The target is a bacterial DUF3791 domain-containing protein.

Target sequence: MNLEILSFITFCVGNLADTLKMSAGKVYGLLRSSGILTEYLIPGYDVLHTFSKEYIVEDLIQYMKEKGLLA

Starting nanobody (VHH), numbered sequentially along its chain: EVQLVESGGGLVQPGGSLRLSCAASGFTFSDFYMYWVRQAPGKGLEWVSEIDHDGSTTKYPQSVRGRFTISRDNAKNTLYLQMNSLRPEDTAVYYCAKLGRSGGHKPGPGSGAVRGQGTLVTVSS

Computed backbone of the complex, before any changes:
Amino acid sequence: MNLEILSFITFCVGNLADTLKMSAGKVYGLLRSSGILTEYLIPGYDVLHTFSKEYIVEDLIQYMKEKGLLA
Amino acid sequence: EVQLVESGGGLVQPGGSLRLSCAASGFTFSDFYMYWVRQAPGKGLEWVSEIDHDGSTTKYPQSVRGRFTISRDNAKNTLYLQMNSLRPEDTAVYYCAKLGRSGGHKPGPGSGAVRGQGTLVTVSS
């Protein structure tokens, strides 16, 4: 995995953790186990990193809700 | 085998309209979110629109909201972008994209992210 993609993942996890009031480790685990990390964030990096911070966070929260990861 | 082929680009005057099409093949089109992105000369990619798997939810950045409309026809495996009130700053190569996000319930075995070769839109007098 290249450094730019890793940096983007770290950015998403950190901002989700802050917004959801969850640990970064738990957020990462949920993204990985659900396939959002491996099937969306990593392969979609070229497009997704162009989203604003607010948009990508809202997008990921909605996706996590669609997968039943959030109450 | 997954293919996305954009068409409909061309030269148009400011204030004009253009409709882009994207023909999809090699995957179950109706399972996936679809996206339009663009790249202006000398610039990076910019997200332009998003549509969910059945077309019920659409999203746009501020730069195109109210002027561009994303739509899909799942029976024809085709994605569309209606662009109205075009401005010179809309000049770009437009790409349709599949990012591996499936709608509804679980994701299937994904074919990953795919982007077509693009269609050029030039807005100039």
């Amino acid at each position: 995995m290249n450094l730019e993609i890793l940096s983007f993942i770290t950015f998403c996890v950190g901002n989700l953790a802050d917004t959801l009031k969850m640990s970064a480790g738990k957020v990462y685990g949920l993204l990985r186990s659900s396939g959002i990390l491996t099937e969306y964030l990593i392969p979609g990096y070229d497009v997704l990193h162009t989203f604003s911070k607010e948009y990508i966070v809202e997008d990921l929260i909605q996706y996590m809700k669609e997968k039943g990861l959030l109450a | 085998e997954v293919q996305l082929v954009e068409s409909g680009g061309g030269l148009v005057q400011p204030g004009g309209s253009l409709r882009l099409s994207c023909a999809a093949s090699g995957f179950t089109f109706s399972d996936f979110y679809m996206y339009w992105v663009r790249q202006a000369p000398g610039k990076g990619l910019e997200w332009v629109s998003e549509i969910d798997h059945d077309g019920s939810t659409t999203k746009y950045p501020q730069s195109v909201r109210g002027r561009f409309t994303i739509s899909r026809d799942n029976a024809k495996n085709t994605l569309y972008l209606q662009m109205n009130s075009l401005r010179p700053e809309d000049t770009a190569v437009y790409y349709c994209a599949k990012l591996g996000r499936s709608g509804g319930h679980k994701p299937g075995p994904g074919s990953g992210a795919v982007r077509g070769q693009g269609t050029l839109v030039t807005v100039s007098s």

All structures and binding effects described here come from computation, not from measurement.

## Design 1: S102D

Q: What does S102D, in the binder's CDR3 loop, do to the starting design?

A: Predicted binding is improved, and this design becomes the current lead. The serine only grazes target Y63 and E66. The aspartate rests against Y63, hydrogen bonds to it through both backbone and side chain, and forms a salt bridge with target K67. Binder G100 also gains a backbone hydrogen bond to Y63. Together these appear to outweigh the lost hydrogen bonds from binder Y35 to target Y40 and from binder W47 to target T50.

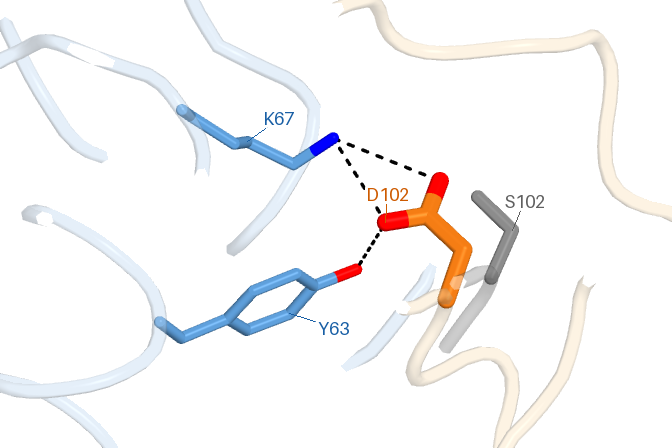
S102D beside target Y63 and K67, with the old side chain in gray, the new one in orange and target residues in blue. The close-ups each come from a single predicted structure, whose polar contacts are dashed; only those that persist from model to model count as bonds in the text.

## Design 2: P107L

Q: How does P107L, further along CDR3, fare?

A: Predicted affinity is much lower than the current lead's. The proline brushes target S34 and K67, whereas leucine finds no lasting contact, and binder D102 loses its backbone hydrogen bond to target Y63. Proline restricts the backbone, so it may help hold the loop in shape.

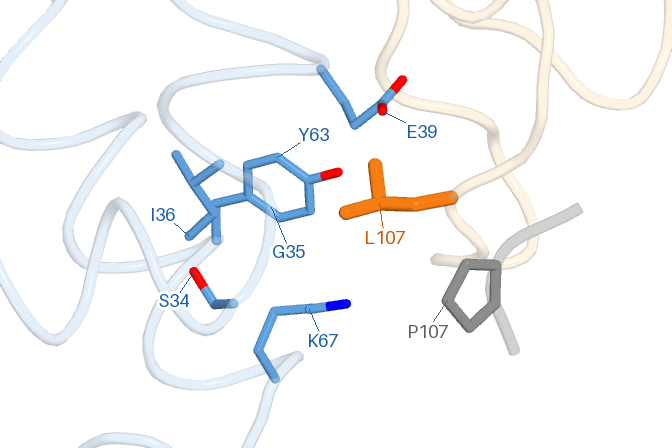
P107L with target S34, E39, Y63 and K67, the old binder overlaid on the new pose.

## Design 3: G100L

Q: What happens when G100L gives a CDR3 glycine a hydrophobic side chain?

A: Predicted binding is sharply reduced. In the current lead, the glycine's backbone hydrogen bonds to target Y63. With leucine, the binder cannot be placed reliably, so there are no new contacts to interpret. Lack of room is one possible cause.

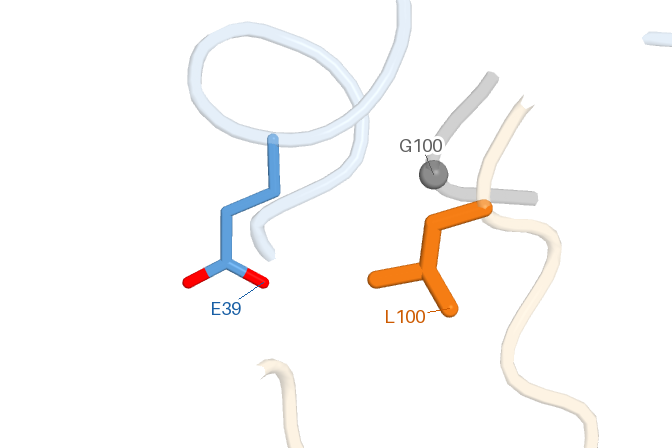
G100L shown with target E39.

## Design 4: Y35K

Q: In CDR1, Y35K trades an aromatic ring for a positive charge. What follows?

A: The result is far lower predicted affinity. The current lead's tyrosine lies against target F51, while the lysine design has no dependable binding geometry. A flexible, charged side chain is probably a poor substitute for a ring beside this hydrophobic residue.

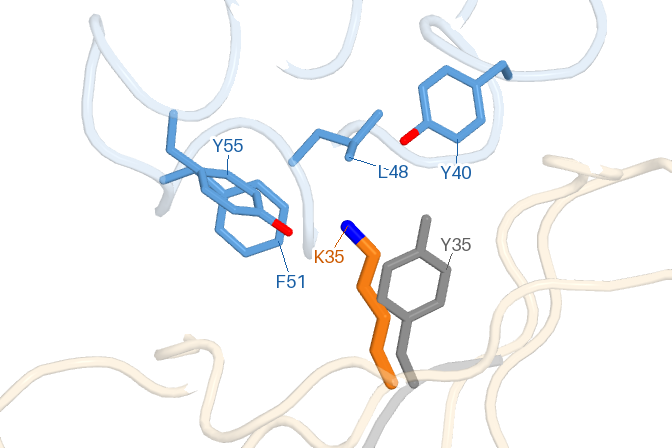
Y35K among target Y40, L48, F51 and Y55.

## Design 5: G104N

Q: How does CDR3 respond to the polar amide of G104N?

A: Predicted binding is greatly reduced. The glycine skims target E66 and K67, but asparagine keeps no stable contact. Binder D102 also loses its hydrogen bonds and packing with target Y63, although binder W47 regains its backbone bond to target T50. The substitution seems to disturb the neighboring stretch of loop.

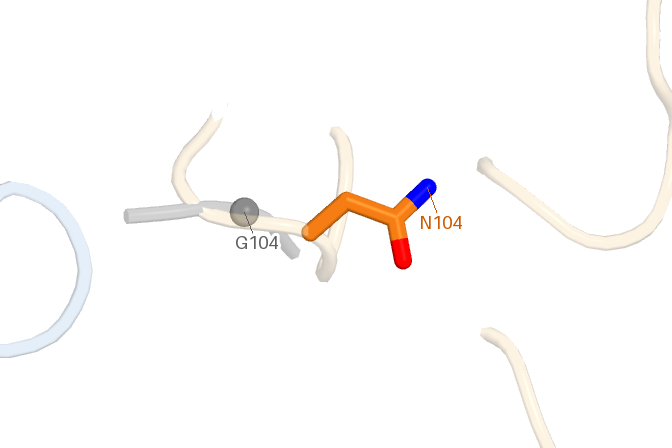
G104N, with no target residue near enough to draw.

## Design 6: G104S

Q: And what about a smaller side chain there, G104S?

A: Predicted affinity is again much lower than the current lead's. Serine keeps the faint contact with target E66 and K67, and binder Y35 and W47 recover their original hydrogen bonds. Yet binder D102 once more loses its hold on target Y63. Both substitutions suggest that the loop needs a backbone shape that glycine adopts most easily.

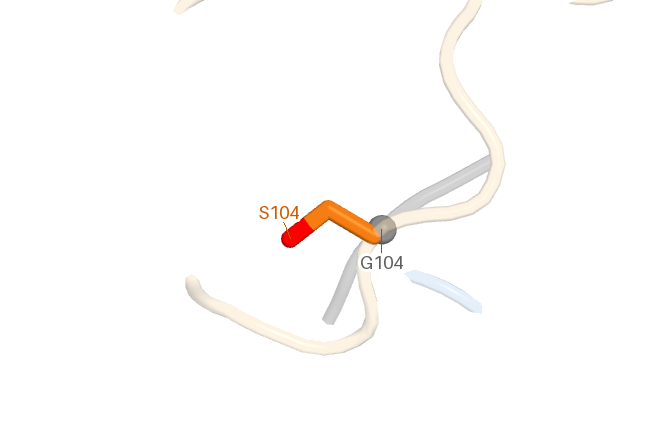
G104S, with no target residue within drawing range.

## Design 7: G100K

Q: What comes of adding a positive charge to CDR3 with G100K?

A: It leaves predicted binding much reduced. Lysine keeps the glycine's backbone hydrogen bond to target Y63 and adds packing and a salt bridge with target E39. Binder K59 also pairs with target E58. However, binder D102 loses its hydrogen bonds and packing with Y63, and the new charge pairs apparently cannot make up for that.

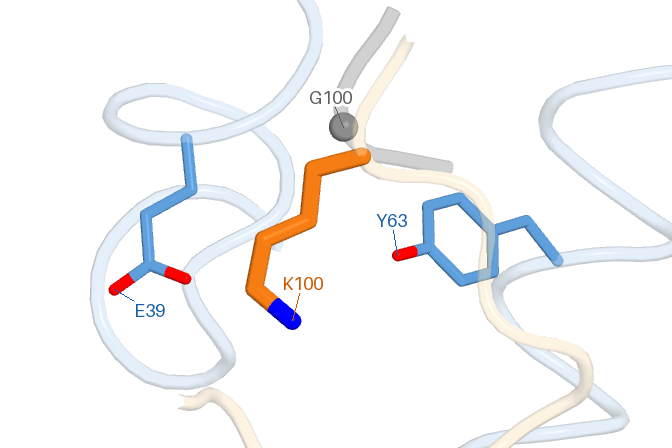
G100K beside target E39 and Y63.

## Design 8: P107W

Q: What is the effect of P107W, which puts a large aromatic ring in CDR3?

A: Predicted affinity is far lower. The proline's light contact with target S34 and K67 gives way to a complex too uncertain to interpret. As with leucine here, losing the proline's rigidity may be the cause.

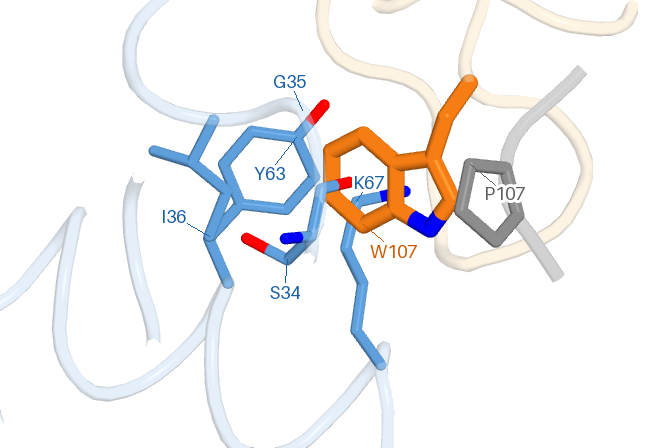
P107W overlaid on the earlier design's pose, with target S34, G35, I36, Y63 and K67.

## Design 9: G103Y

Q: G103Y replaces the CDR3 glycine next to binder D102. How does it compare?

A: Predicted affinity is higher, making S102D+G103Y the current lead. Where glycine hardly reaches target E66, tyrosine packs against it, plausibly using its broad ring to cover the glutamate's nonpolar stem. Packing is lost between binder Y35 and target F51 and between binder D102 and target Y63, but D102 keeps its hydrogen bonds and salt bridge.

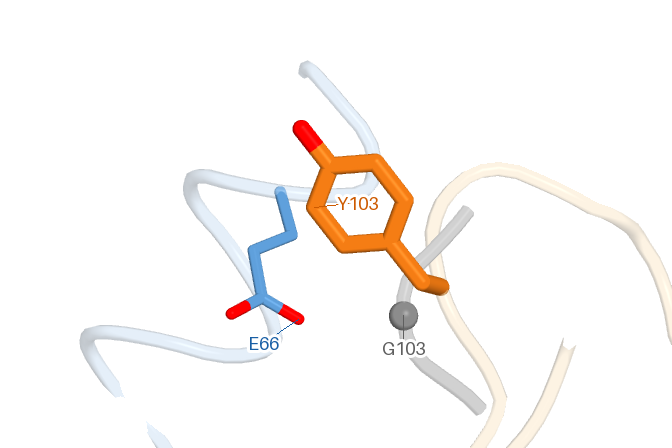
G103Y beside target E66.

## Design 10: G100L

Q: What does G100L do now that binder Y103 is in place?

A: Against the current lead, predicted binding is greatly reduced. Glycine still offers its backbone hydrogen bond to target Y63, and leucine again leaves the binder's placement unresolved. The difficulty at position 100 appears with or without the tyrosine.

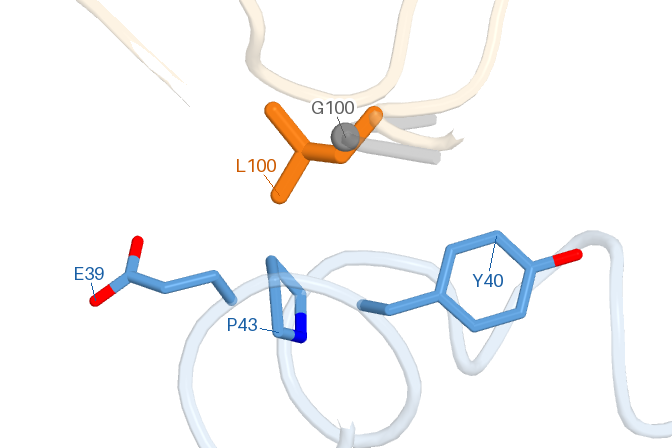
G100L with target E39, Y40 and P43.

## Design 11: G112L

Q: How does G112L, near the end of CDR3, turn out?

A: This design has much lower predicted affinity. Glycine lightly touches target E39 and P43, while leucine makes no persistent contact. Binder R101 loses its hydrogen bond to the backbone of target D59, even as binder Y35 regains its bond to target Y40. The added bulk may shift how the loop sits.

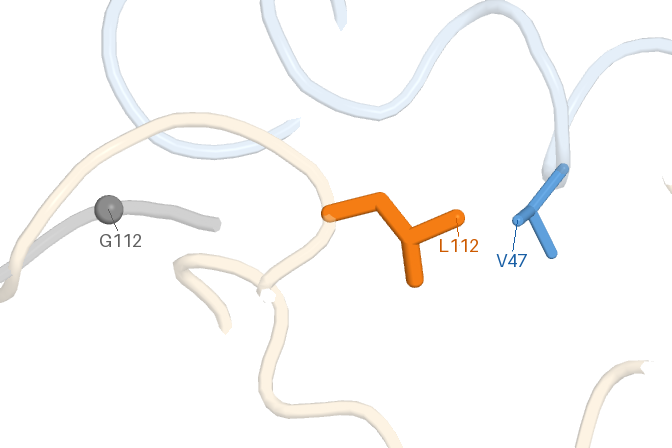
G112L with target V47, the old binder overlaid on the new pose.

## Design 12: R101K

Q: R101K swaps one positive CDR3 residue for another. Does it matter?

A: Predicted binding is reduced. Both side chains lie against target Y40 and Y63 and form a salt bridge with target D59. Lysine adds a hydrogen bond to target Q62, but lacks arginine's salt bridge to target E66 and its bond to the D59 backbone. Arginine's wide, branched tip seems better able to engage both acidic residues at once.

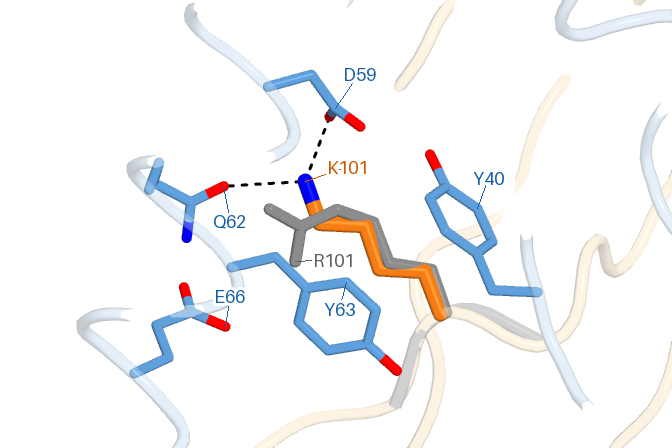
R101K among target Y40, D59, Q62, Y63 and E66.

## Design 13: L99I

Q: What about L99I, an exchange of isomers at the start of CDR3?

A: Predicted affinity ends up far lower. Isoleucine meets the same target residues as leucine, Y40, V47 and L48, though binder R101 loses its hydrogen bond to the backbone of target D59. Branching closer to the backbone could nudge the loop, but the contacts do not fully explain so large an effect.

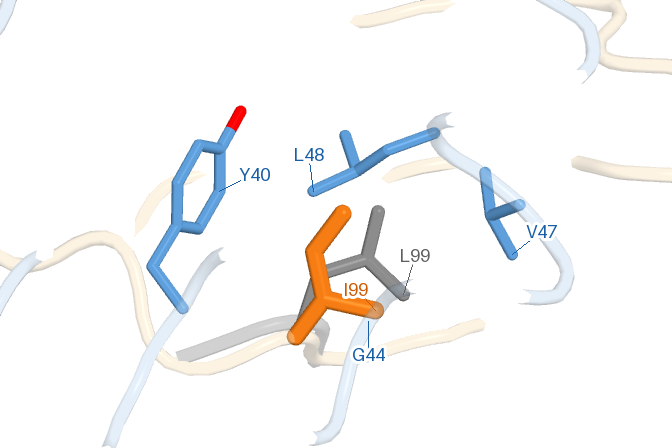
L99I with target Y40, G44, V47 and L48.

## Design 14: D102Q

Q: What happens when D102Q turns this CDR3 acid into a longer, neutral amide?

A: Predicted binding is strongly reduced. Aspartate's hydrogen bonds to target Y63 and salt bridge with target K67 disappear, leaving glutamine only a glancing contact with Y63. Binder Y35 regains its bond to target Y40. Taken with the original serine, this suggests that the site prefers a short, negatively charged side chain.

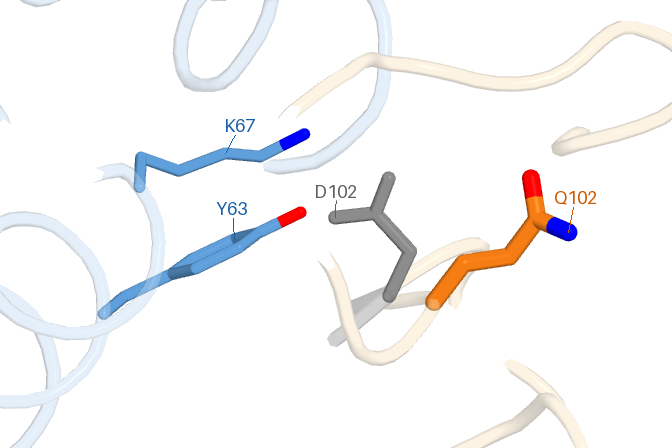
D102Q beside target Y63 and K67.

## Design 15: P109R

Q: How does replacing another CDR3 proline, through P109R, play out?

A: Predicted binding is essentially unchanged, and the current lead stays as it is. Neither proline nor arginine makes sustained contact with the target. Unlike binder P107, this proline seems to matter little to the interface.

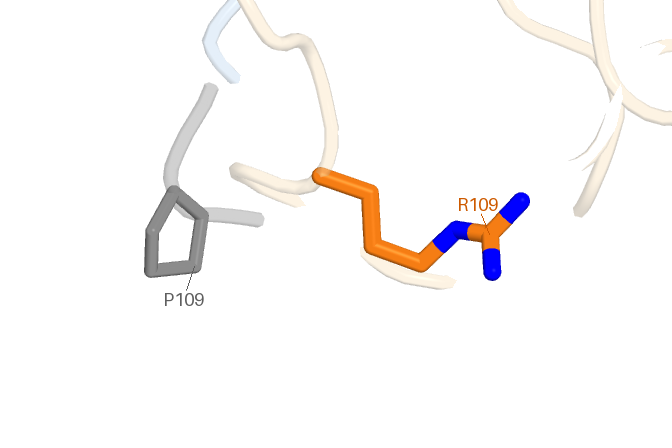
P109R, with the old binder overlaid on the new pose and no target residue close enough to draw.

## Design 16: G112R

Q: What does a long, charged side chain do in CDR3 with G112R?

A: It gives much lower predicted affinity. Although glycine grazes target E39 and P43, arginine settles on no partner, not even the acidic E39. Binder D102 loses its hydrogen bonds to target Y63, while binder Y35 and W47 recover theirs to target Y40 and T50. Since leucine also fares poorly here, size or backbone freedom probably matters more than charge.

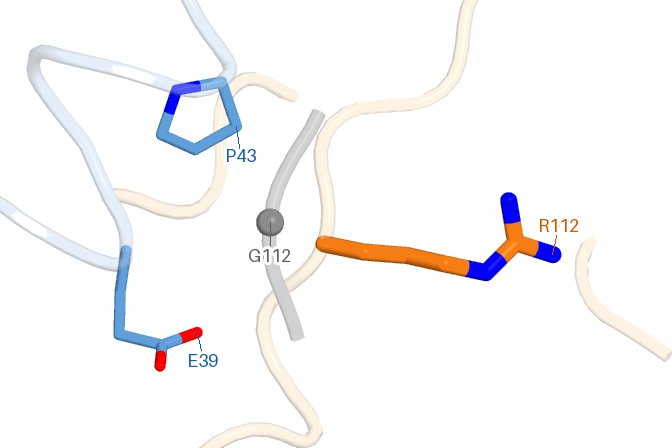
G112R with target E39 and P43.

## Design 17: G100M

Q: How does the flexible, unbranched side chain of G100M fare in CDR3?

A: Predicted binding is heavily reduced. Glycine bonds through its backbone to target Y63, but methionine yields no trustworthy arrangement of the complex. Leucine, lysine and methionine all do poorly here, which points to a need for glycine's small size or flexibility.

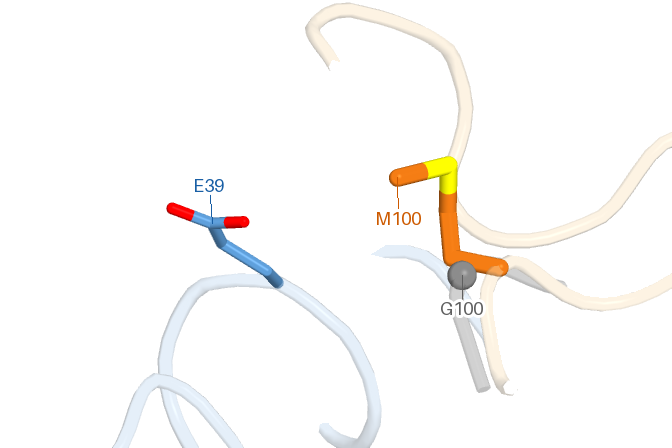
G100M shown with target E39.

## What this target wants

The best design overall is S102D+G103Y. Its predicted binding is greatly improved over the starting nanobody's, and its interface is modelled with moderate confidence.

Final sequence: EVQLVESGGGLVQPGGSLRLSCAASGFTFSDFYMYWVRQAPGKGLEWVSEIDHDGSTTKYPQSVRGRFTISRDNAKNTLYLQMNSLRPEDTAVYYCAKLGRDYGHKPGPGSGAVRGQGTLVTVSS

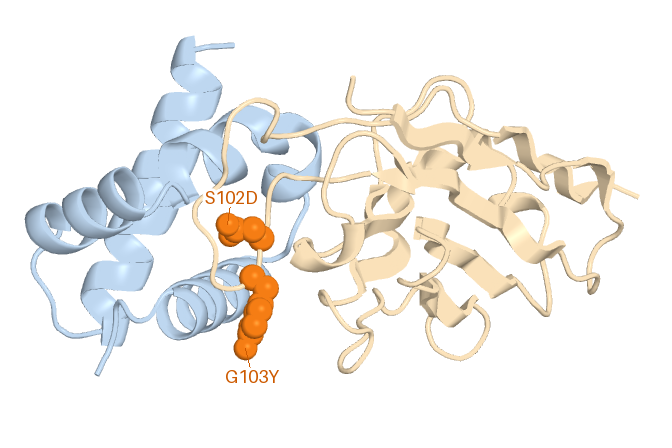
The whole final complex, with the target in pale blue, the binder in pale orange and the S102D and G103Y side chains as orange spheres.

The predictions favor a binder that grips this largely helical site through CDR3 positions 99 to 103. Leucine at 99 suits the hydrophobic patch of target Y40, V47 and L48, and glycine at 100 offers its backbone to target Y63. Arginine at 101 spans target D59 and E66, aspartate at 102 links target Y63 and K67, and tyrosine at 103 covers E66.

Around that stretch, binder Y33 also engages target E66, binder W47 lies against target F51 and Y55, and binder E50 and K59 meet Y55. Binder V37, L45 and A113 rest on target V47, D46 and P43, respectively. These supporting positions are never varied, so their ideal side chains remain unknown.

The predictions argue against replacing binder G100, G104, G112 or P107, which probably shape the loop, and against lysine in place of Y35. Even the conservative L99I and R101K lower predicted affinity. They also disfavor gaining a salt bridge or hydrogen bond elsewhere at the cost of the hydrogen bonds made by binder R101 and D102.